Researcher: The target is a DUF192 domain-containing protein from Balneolaceae: MNIKNKIYMLRYSLLILSLLVAACNGKGNEQSEQSESRQLDYTATVTFLDSSEQEIVTVRSAIADDDNSRSEGLMNVQNMPEDAGMLFIFDDETPRSFWMANTPLSLDILFVNSEMEIVRIHRNTSPYSHENIVSETPAKYVVEVNAGFTLNHDIREGMMIEYSLDSPQ

The starting binder is a nanobody: EVQLQASGGGLVQAGGSLRLSCAASRSISDFLYSGWYRQAPGKQRELVASIFSDGTTNYPDSVKGRFAISRDNAENTVYLQMNSLKPEDTAVYYCNTVDRQMRLFWGQGTQVTVSS

Predicted structure:
């Protein structure tokens, strides 16, 4: 096989590689460029306390404290670290309703009253569901974490939380 | 406080249509979510249609293609168009809404009865 035949075989190899790159590029990159994944700034710490008010576990939390951030929540968040979550802060204490619309993660959703007591937990919420997820009891805060978190750490209604706002960097 | 008034129920023959209305005491442009639910005797309440403030809608498979939810901001009303009705659609229908503070409000039910 002379040098010209090797060059032709290399050119065919490059075409095959081109086709693979184009196929991957055509699907993966276009979906990525349309912002299918959203990134969060984790600027708070939520601490879960047991019935003796001893620390069980902490999560790093994004903050939702205005109408826009609360309504967006974890919509379009494809990945959240196992030790992360979102803390919703409301101005008043009333019964709340949440949903999983545009929410690809399965979540545990905790409703918390103004005394920092967990009053309702909805575990393993269905991604993309439009069903109302309600507190029934008045809540001033909501904590959202990855599904399974509350079971894995034995977090139950009637337990307390604390939170602190860290300075964002 | 939001008051919701659901209406438009009644008796209809199978294959017929009804349009339900959910009139709100406040502008519906302030609502993030509106939904229609139904409850047949001895069954749990189930979602049949929802619409978000961005116009996105959702339906369970049991009614998809037959039911349509819509909004009219000028009339402060959310509608449920129900086509190709079946006896299985017989239920009390309820509307609800969620405002920007995530507060949930329910309307009273309206009876829909589909005769075979």
């Amino acid at each position: 096989m002379n040098i010209k035949n090797k060059i032709y075989m290399l050119r065919y190899s490059l075409l095959i590689l081109s086709l693979l790159v184009a196929a991957c590029n055509g699907k993966g990159n276009e979906q990525s460029e349309q912002s299918e994944s959203r990134q969060l700034d984790y600027t708070a710490t939520v601490t879960f306390l047991d019935s003796s008010e001893q620390e069980i576990v902490t999560v790093r939390s994004a903050i939702a404290d205005d109408d826009n951030s609360r309504s967006e929540g974890l919509m379009n968040v494809q990945n959240m670290p196992e030790d992360a979550g979102m803390l919703f802060i409301f101005d008043d204490e009333t019964p709340r309703s949440f949903w999983m619309a545009n929410t690809p993660l399965s979540l545990d959703i905790l409703f918390v009253n103004s005394e920092m007591e967990i009053v309702r937990i909805h575990r393993n919420t269905s991604p993309y569901s439009h069903e109302n997820i309600v507190s029934e009891t008045p809540a001033k805060y909501v904590v959202e974490v990855n599904a399974g978190f509350t079971l894995n750490h034995d977090i139950r209604e009637g337990m307390m939380i604390e939170y602190s706002l860290d300075s964002p960097q | 406080e939001v008051q919701l008034q659901a209406s438009g129920g009644g008796l209809v023959q199978a294959g017929g249509s009804l349009r339900l209305s959910c009139a709100a005491s406040r502008s519906i442009s302030d609502f993030l979510y509106s939904g229609w639910y139904r409850q047949a005797p001895g069954k749990q309440r189930e979602l049949v249609a929802s619409i978000f403030s961005d116009g996105t809608t959702n339906y369970p498979d049991s009614v998809k293609g037959r039911f349509a939810i819509s909004r009219d901001n000028a009339e402060n009303t959310v509608y449920l168009q129900m086509n190709s009705l079946k006896p299985e659609d017989t239920a009390v229908y309820y509307c609800n809404t969620v405002d920007r503070q995530m507060r949930l409000f329910w309307g009273q039910g309206t009876q829909v009865t589909v005769s075979s």

Where do they meet?

Modeller: The site centres on a target loop, Thr94 to Trp99, flanked by Phe90 to Asp92, helical residues Asp67, Arg70 and Ser71, and another loop, His130 to Asn132. Numbering is sequential along each chain. All structures and binding outcomes here are computed, not measured.

Researcher: What does R100I/R103N do in CDR3?

Modeller: Binder Arg100 grazes target Asp67, and binder Arg103 rests against target Thr94. The pair is expected to reduce affinity, so the starting design remains the current lead. No reliable pose emerges to explain why.

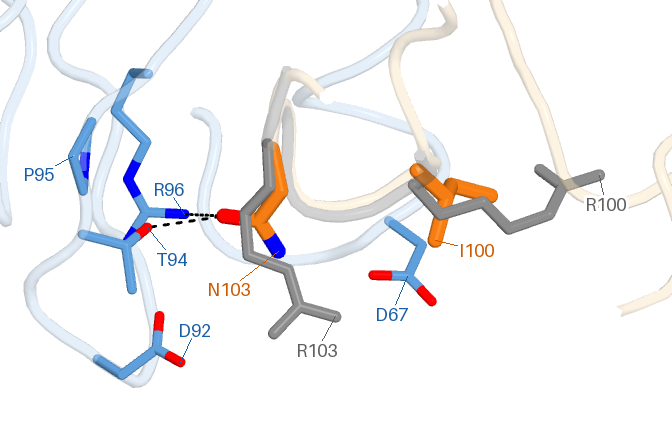
R100I/R103N near target Asp67 and Thr94, with old side chains gray, new ones orange and target residues blue. The close-ups each come from a single predicted structure, whose polar contacts are dashed; some don't hold up in repeat predictions, and the text doesn't count them.

Researcher: And N58R/R103P?

Modeller: Asn58 in CDR2 lies against target His130, and Arg103 is again replaced at its Thr94 contact. This is a far poorer predicted binder, with no dependable placement. Proline might distort CDR3, but either edit could be responsible.

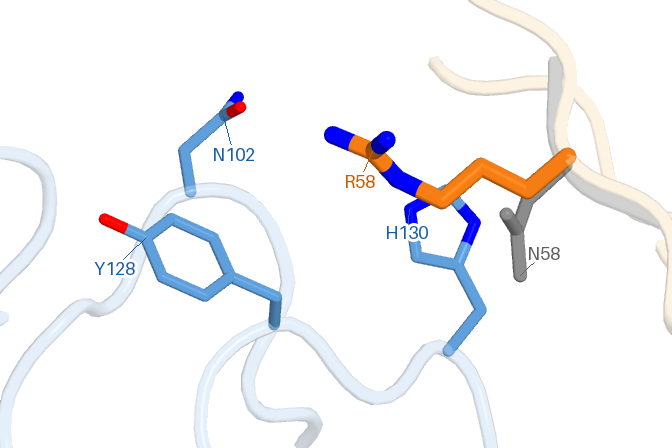
N58R near target His130, overlaid on the current lead's pose.

Researcher: What about F52L/R103Y?

Modeller: Alongside Arg103, this changes CDR2's Phe52, which touches target Trp99, Ala101 and His130. It is predicted to diminish binding sharply. The pose is uncertain, though losing Arg103 is a recurring suspect.

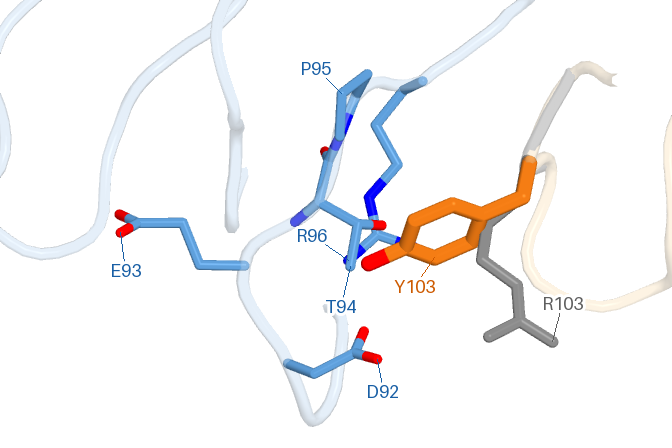
R103Y near target Asp92 and Thr94, overlaid on the current lead's pose.

Researcher: How does Q101D/R103N fare?

Modeller: Gln101 in CDR3 has a backbone hydrogen bond with target Arg96. Replacing it together with Arg103 is expected to reduce affinity greatly. No clear pose results; aspartate might be unwelcome near target Asp91 and Asp92.

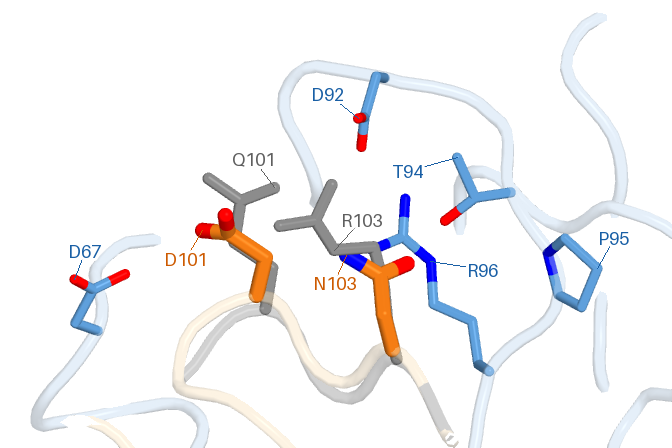
Q101D/R103N near target Asp92 and Arg96, overlaid on the current lead's pose.

Researcher: And M102N/L104Y, further along CDR3?

Modeller: Binder Met102 nestles among target Arg70, Ser71, Phe90, Phe98 and Trp99, and pairs backbones with target Ser97, which binder Leu104 also touches. The variant is a much poorer predicted binder and cannot be placed confidently. Asparagine may be too small for that aromatic pocket, though tyrosine could share the blame.

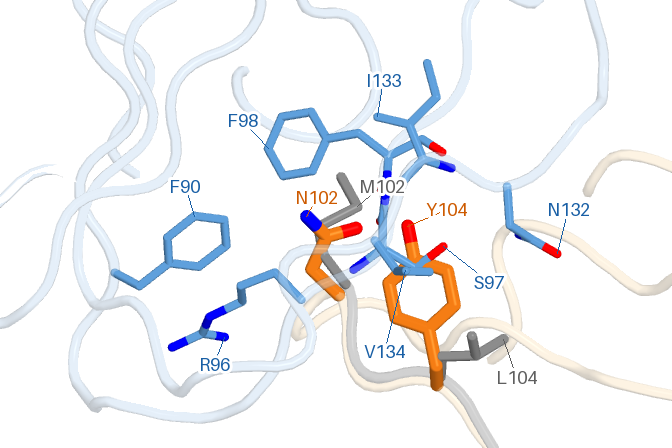
M102N/L104Y near target Phe90, Ser97 and Phe98, overlaid on the current lead's pose.

Researcher: What happens with Y33V/N58S?

Modeller: Tyr33 in CDR1 contacts target Trp99 and Asn132, while Asn58 meets target His130. Predicted binding is about the same, so the current lead stays. Valine keeps only the Trp99 contact and serine adds a hydrogen bond to His130, perhaps an even trade.

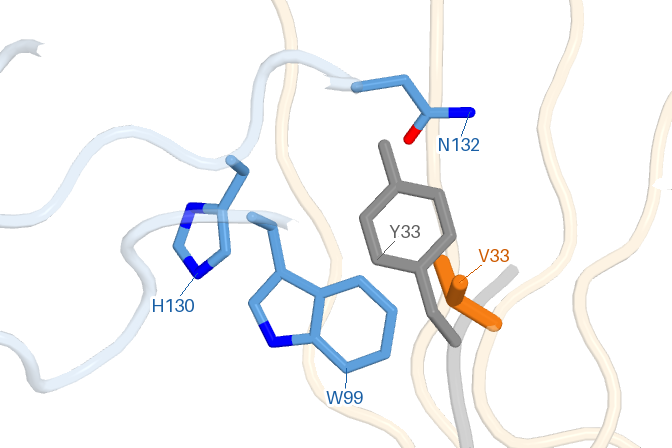
Y33V beside target Trp99, His130 and Asn132.

Researcher: What of R100F/M102H?

Modeller: These replace the arginine skimming target Asp67 and the methionine in the pocket. Together they are predicted to boost binding, and the variant becomes the current lead. Phe100 lies against Asp67. His102 keeps the aromatic contacts and backbone pairing, and hydrogen-bonds to the backbones of target Arg70 and Ser97. Framework Tyr37 also gains packing against target Asn132. Histidine may satisfy the pocket's polar groups while filling it, though neither edit is isolated.

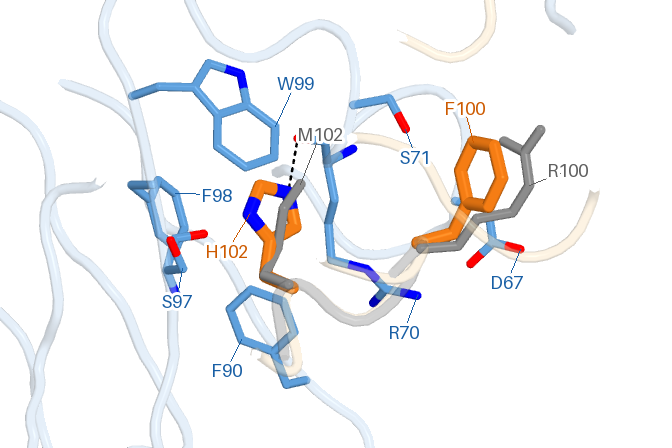
R100F/M102H among target Asp67, Arg70, Phe90, Ser97 and Trp99.

Researcher: And F100L/H102M from there?

Modeller: This swaps the ring on target Asp67 and the hydrogen-bonding histidine. The result is a poorer predicted binder and is set aside. Leucine still touches Asp67, but methionine lacks histidine's side-chain hydrogen bonds, and binder Tyr37 loses its packing and backbone bond to target Asn132. Those losses plausibly explain the decline.

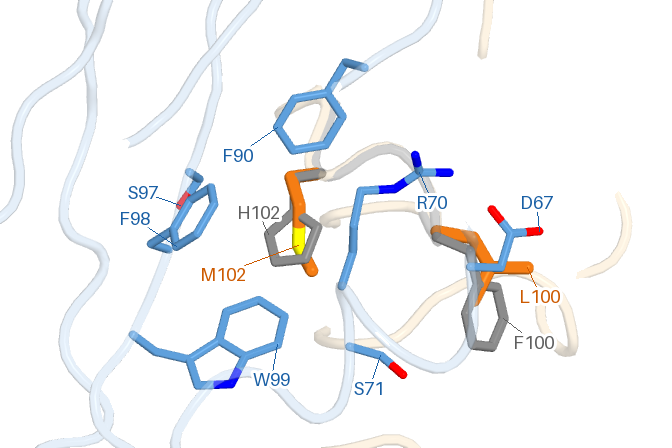
F100L/H102M among target Asp67, Arg70, Ser97 and Phe98.

Researcher: What does L104P do alone?

Modeller: In the current lead, Leu104 touches target Ser97 and Val134. The edit is expected to enhance affinity and is carried forward. Proline lies along target Pro95, Arg96 and Ser97, although binder Tyr33 loses contact with target Asn132. Its ring may fit this stretch better and stiffen CDR3 in a suitable shape.

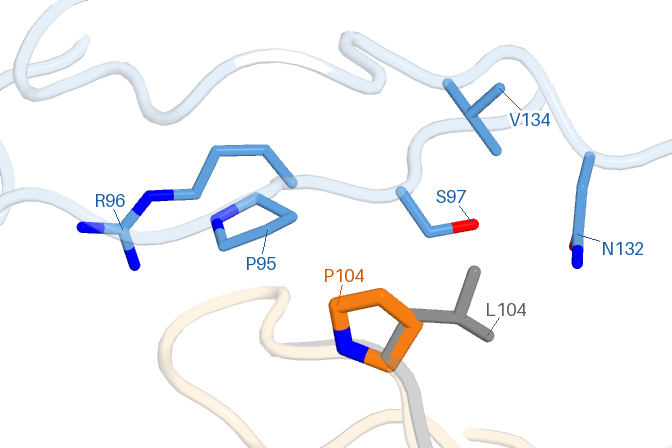
L104P beside target Pro95, Arg96, Ser97 and Val134.

Researcher: How about S50L/H102S?

Modeller: Ser50 in CDR2 hydrogen-bonds to target His130, and binder His102 occupies the pocket. The pair is predicted to diminish binding severely and is dropped. With no trustworthy pose, I can only infer that serine underfills the pocket, or that leucine, unable to make the side-chain bond, crowds His130.

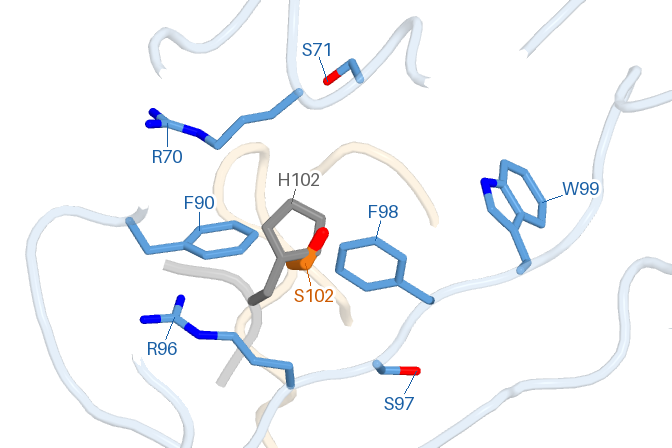
H102S among target Arg70, Phe90, Phe98 and Trp99.

Researcher: And Y33W/N58Y?

Modeller: Binder Tyr33 now touches target Trp99 and hydrogen-bonds to the backbone of target His130, the residue Asn58 leans on. This better predicted binder becomes the current lead. Trp33 meets Trp99 without that hydrogen bond, Tyr58 meets His130, and binder Phe52 loses its His130 contact. Larger rings may bury more surface, but the credit cannot be divided.

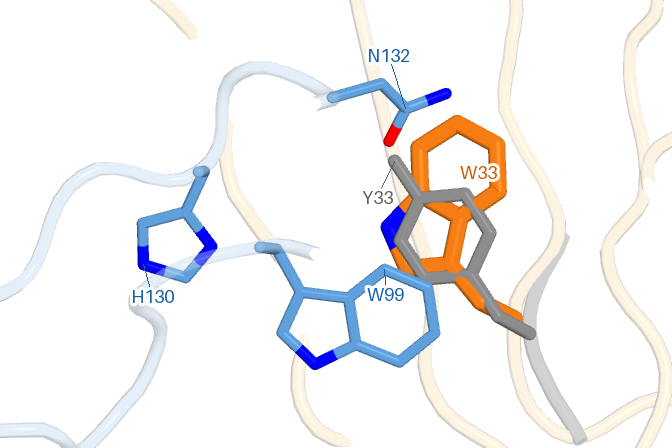
Y33W beside target Trp99, His130 and Asn132.

Researcher: What about V98N?

Modeller: Val98 in CDR3 sits against target Ser97 and Trp99. Expected affinity is essentially unchanged, and valine stays. Asparagine keeps the Trp99 contact and hydrogen-bonds to Ser97, perhaps just repaying the cost of burying a polar group.

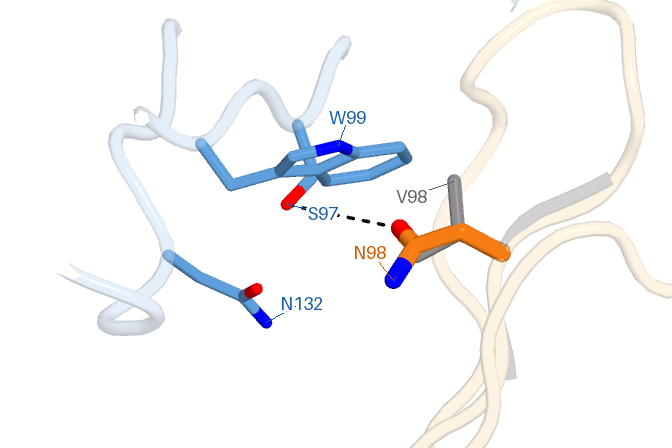
V98N beside target Ser97 and Trp99.

Researcher: And L32I?

Modeller: Leu32 in CDR1 contacts target Ser71 and Trp99. Predicted binding holds level, so leucine remains. Isoleucine reaches the same partners, probably because it is so similar in size and hydrophobicity.

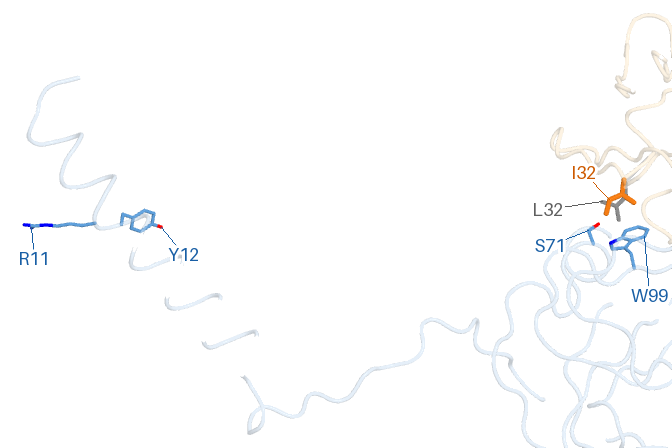
L32I beside target Ser71 and Trp99.

Researcher: What does L32N/W33S do?

Modeller: Both binder residues press on target Trp99, with Leu32 also reaching target Ser71. This variant is expected to reduce affinity substantially and is not kept. Both replacements still touch Trp99, Asn32 hydrogen-bonds to Ser71, and binder Phe52 and Arg103 regain contacts with target His130 and Thr94, respectively. The contacts alone don't explain the drop; less hydrophobic cover over Trp99 might.

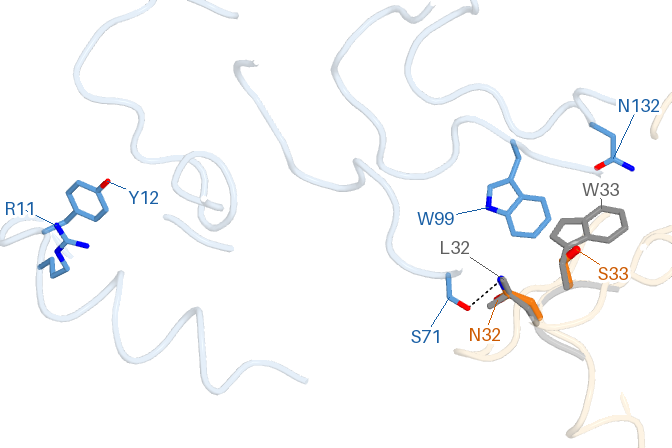
L32N/W33S near target Ser71, Trp99 and Asn132.

Researcher: How does D54E/R103P fare?

Modeller: Asp54 in CDR2 has no lasting target contact. Binder Arg103 now forms a salt bridge with target Asp92, close to the like-charged target Arg96. The variant is a far poorer predicted binder, leaving the current lead in place. Its pose is unresolved, but proline cannot form that bridge and may bend the loop unfavorably.

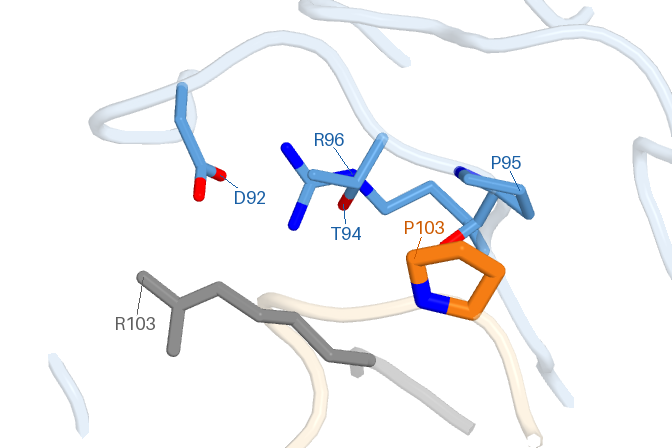
R103P near target Asp92 and Arg96, overlaid on the current lead's pose.

Researcher: And F52L/S53A?

Modeller: In CDR2, Phe52 now touches target Trp99 and Ala101, while Ser53 has no consistent partner. The pair is predicted to boost binding and is kept. Leu52 turns to target His130, whose backbone gains a hydrogen bond from binder Trp33. Binder Phe100 and Arg103 add contacts with target Ser71 and Thr94, respectively, while binder Asn96 loses its bond to target Asn132. The smaller leucine may let its neighbours settle. F52L fares badly alongside R103Y, so the partner edit or the surroundings probably matter.

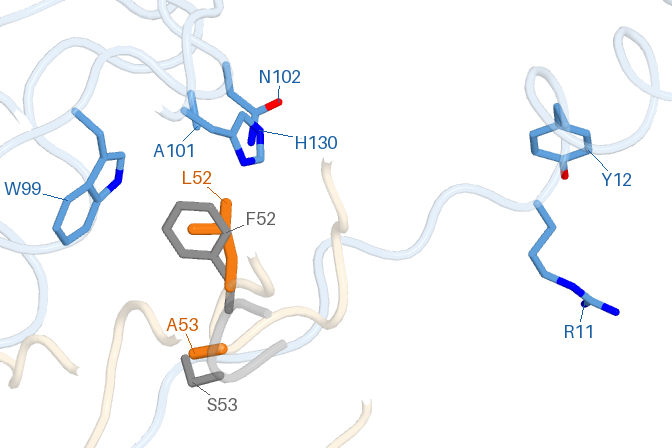
F52L/S53A near target Trp99, Ala101 and His130.

Researcher: Which design is best overall?

Modeller: That variant, carrying Y33W/F52L/S53A/N58Y/R100F/M102H/L104P. It is a far better predicted binder than the start, with a confidently modelled interface: EVQLQASGGGLVQAGGSLRLSCAASRSISDFLWSGWYRQAPGKQRELVASILADGTTYYPDSVKGRFAISRDNAENTVYLQMNSLKPEDTAVYYCNTVDFQHRPFWGQGTQVTVSS

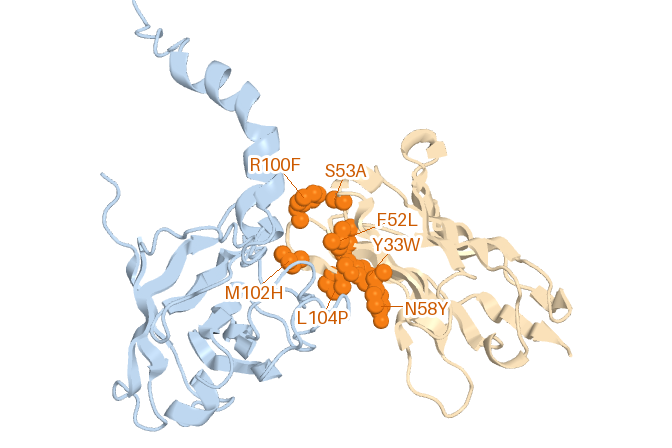
The final complex, with the target pale blue, the binder pale orange and side chains that differ from the start as orange spheres.

Researcher: What does this target want from a binder?

Modeller: The predictions favor a CDR3 that follows the target loop around Ser97. His102 fills the aromatic pocket with hydrogen bonds, Phe100 covers target Asp67 and Ser71, and Arg103 reaches target Asp92. Pro104, the only gain isolated to one edit, lies along target Pro95 to Ser97.

They also favor hydrophobic cover over target Trp99 from binder Leu32 and Trp33, with isoleucine tolerated at 32 and valine or asparagine at 98. Around target His130, they favor a hydrogen-bonding serine at binder position 50, leucine at 52 and tyrosine at 58, while framework Tyr37 holds target Asn132.

They argue against replacing Arg103, putting small polar residues at 102, or making both 32 and 33 small and polar, though each warning rests on paired edits.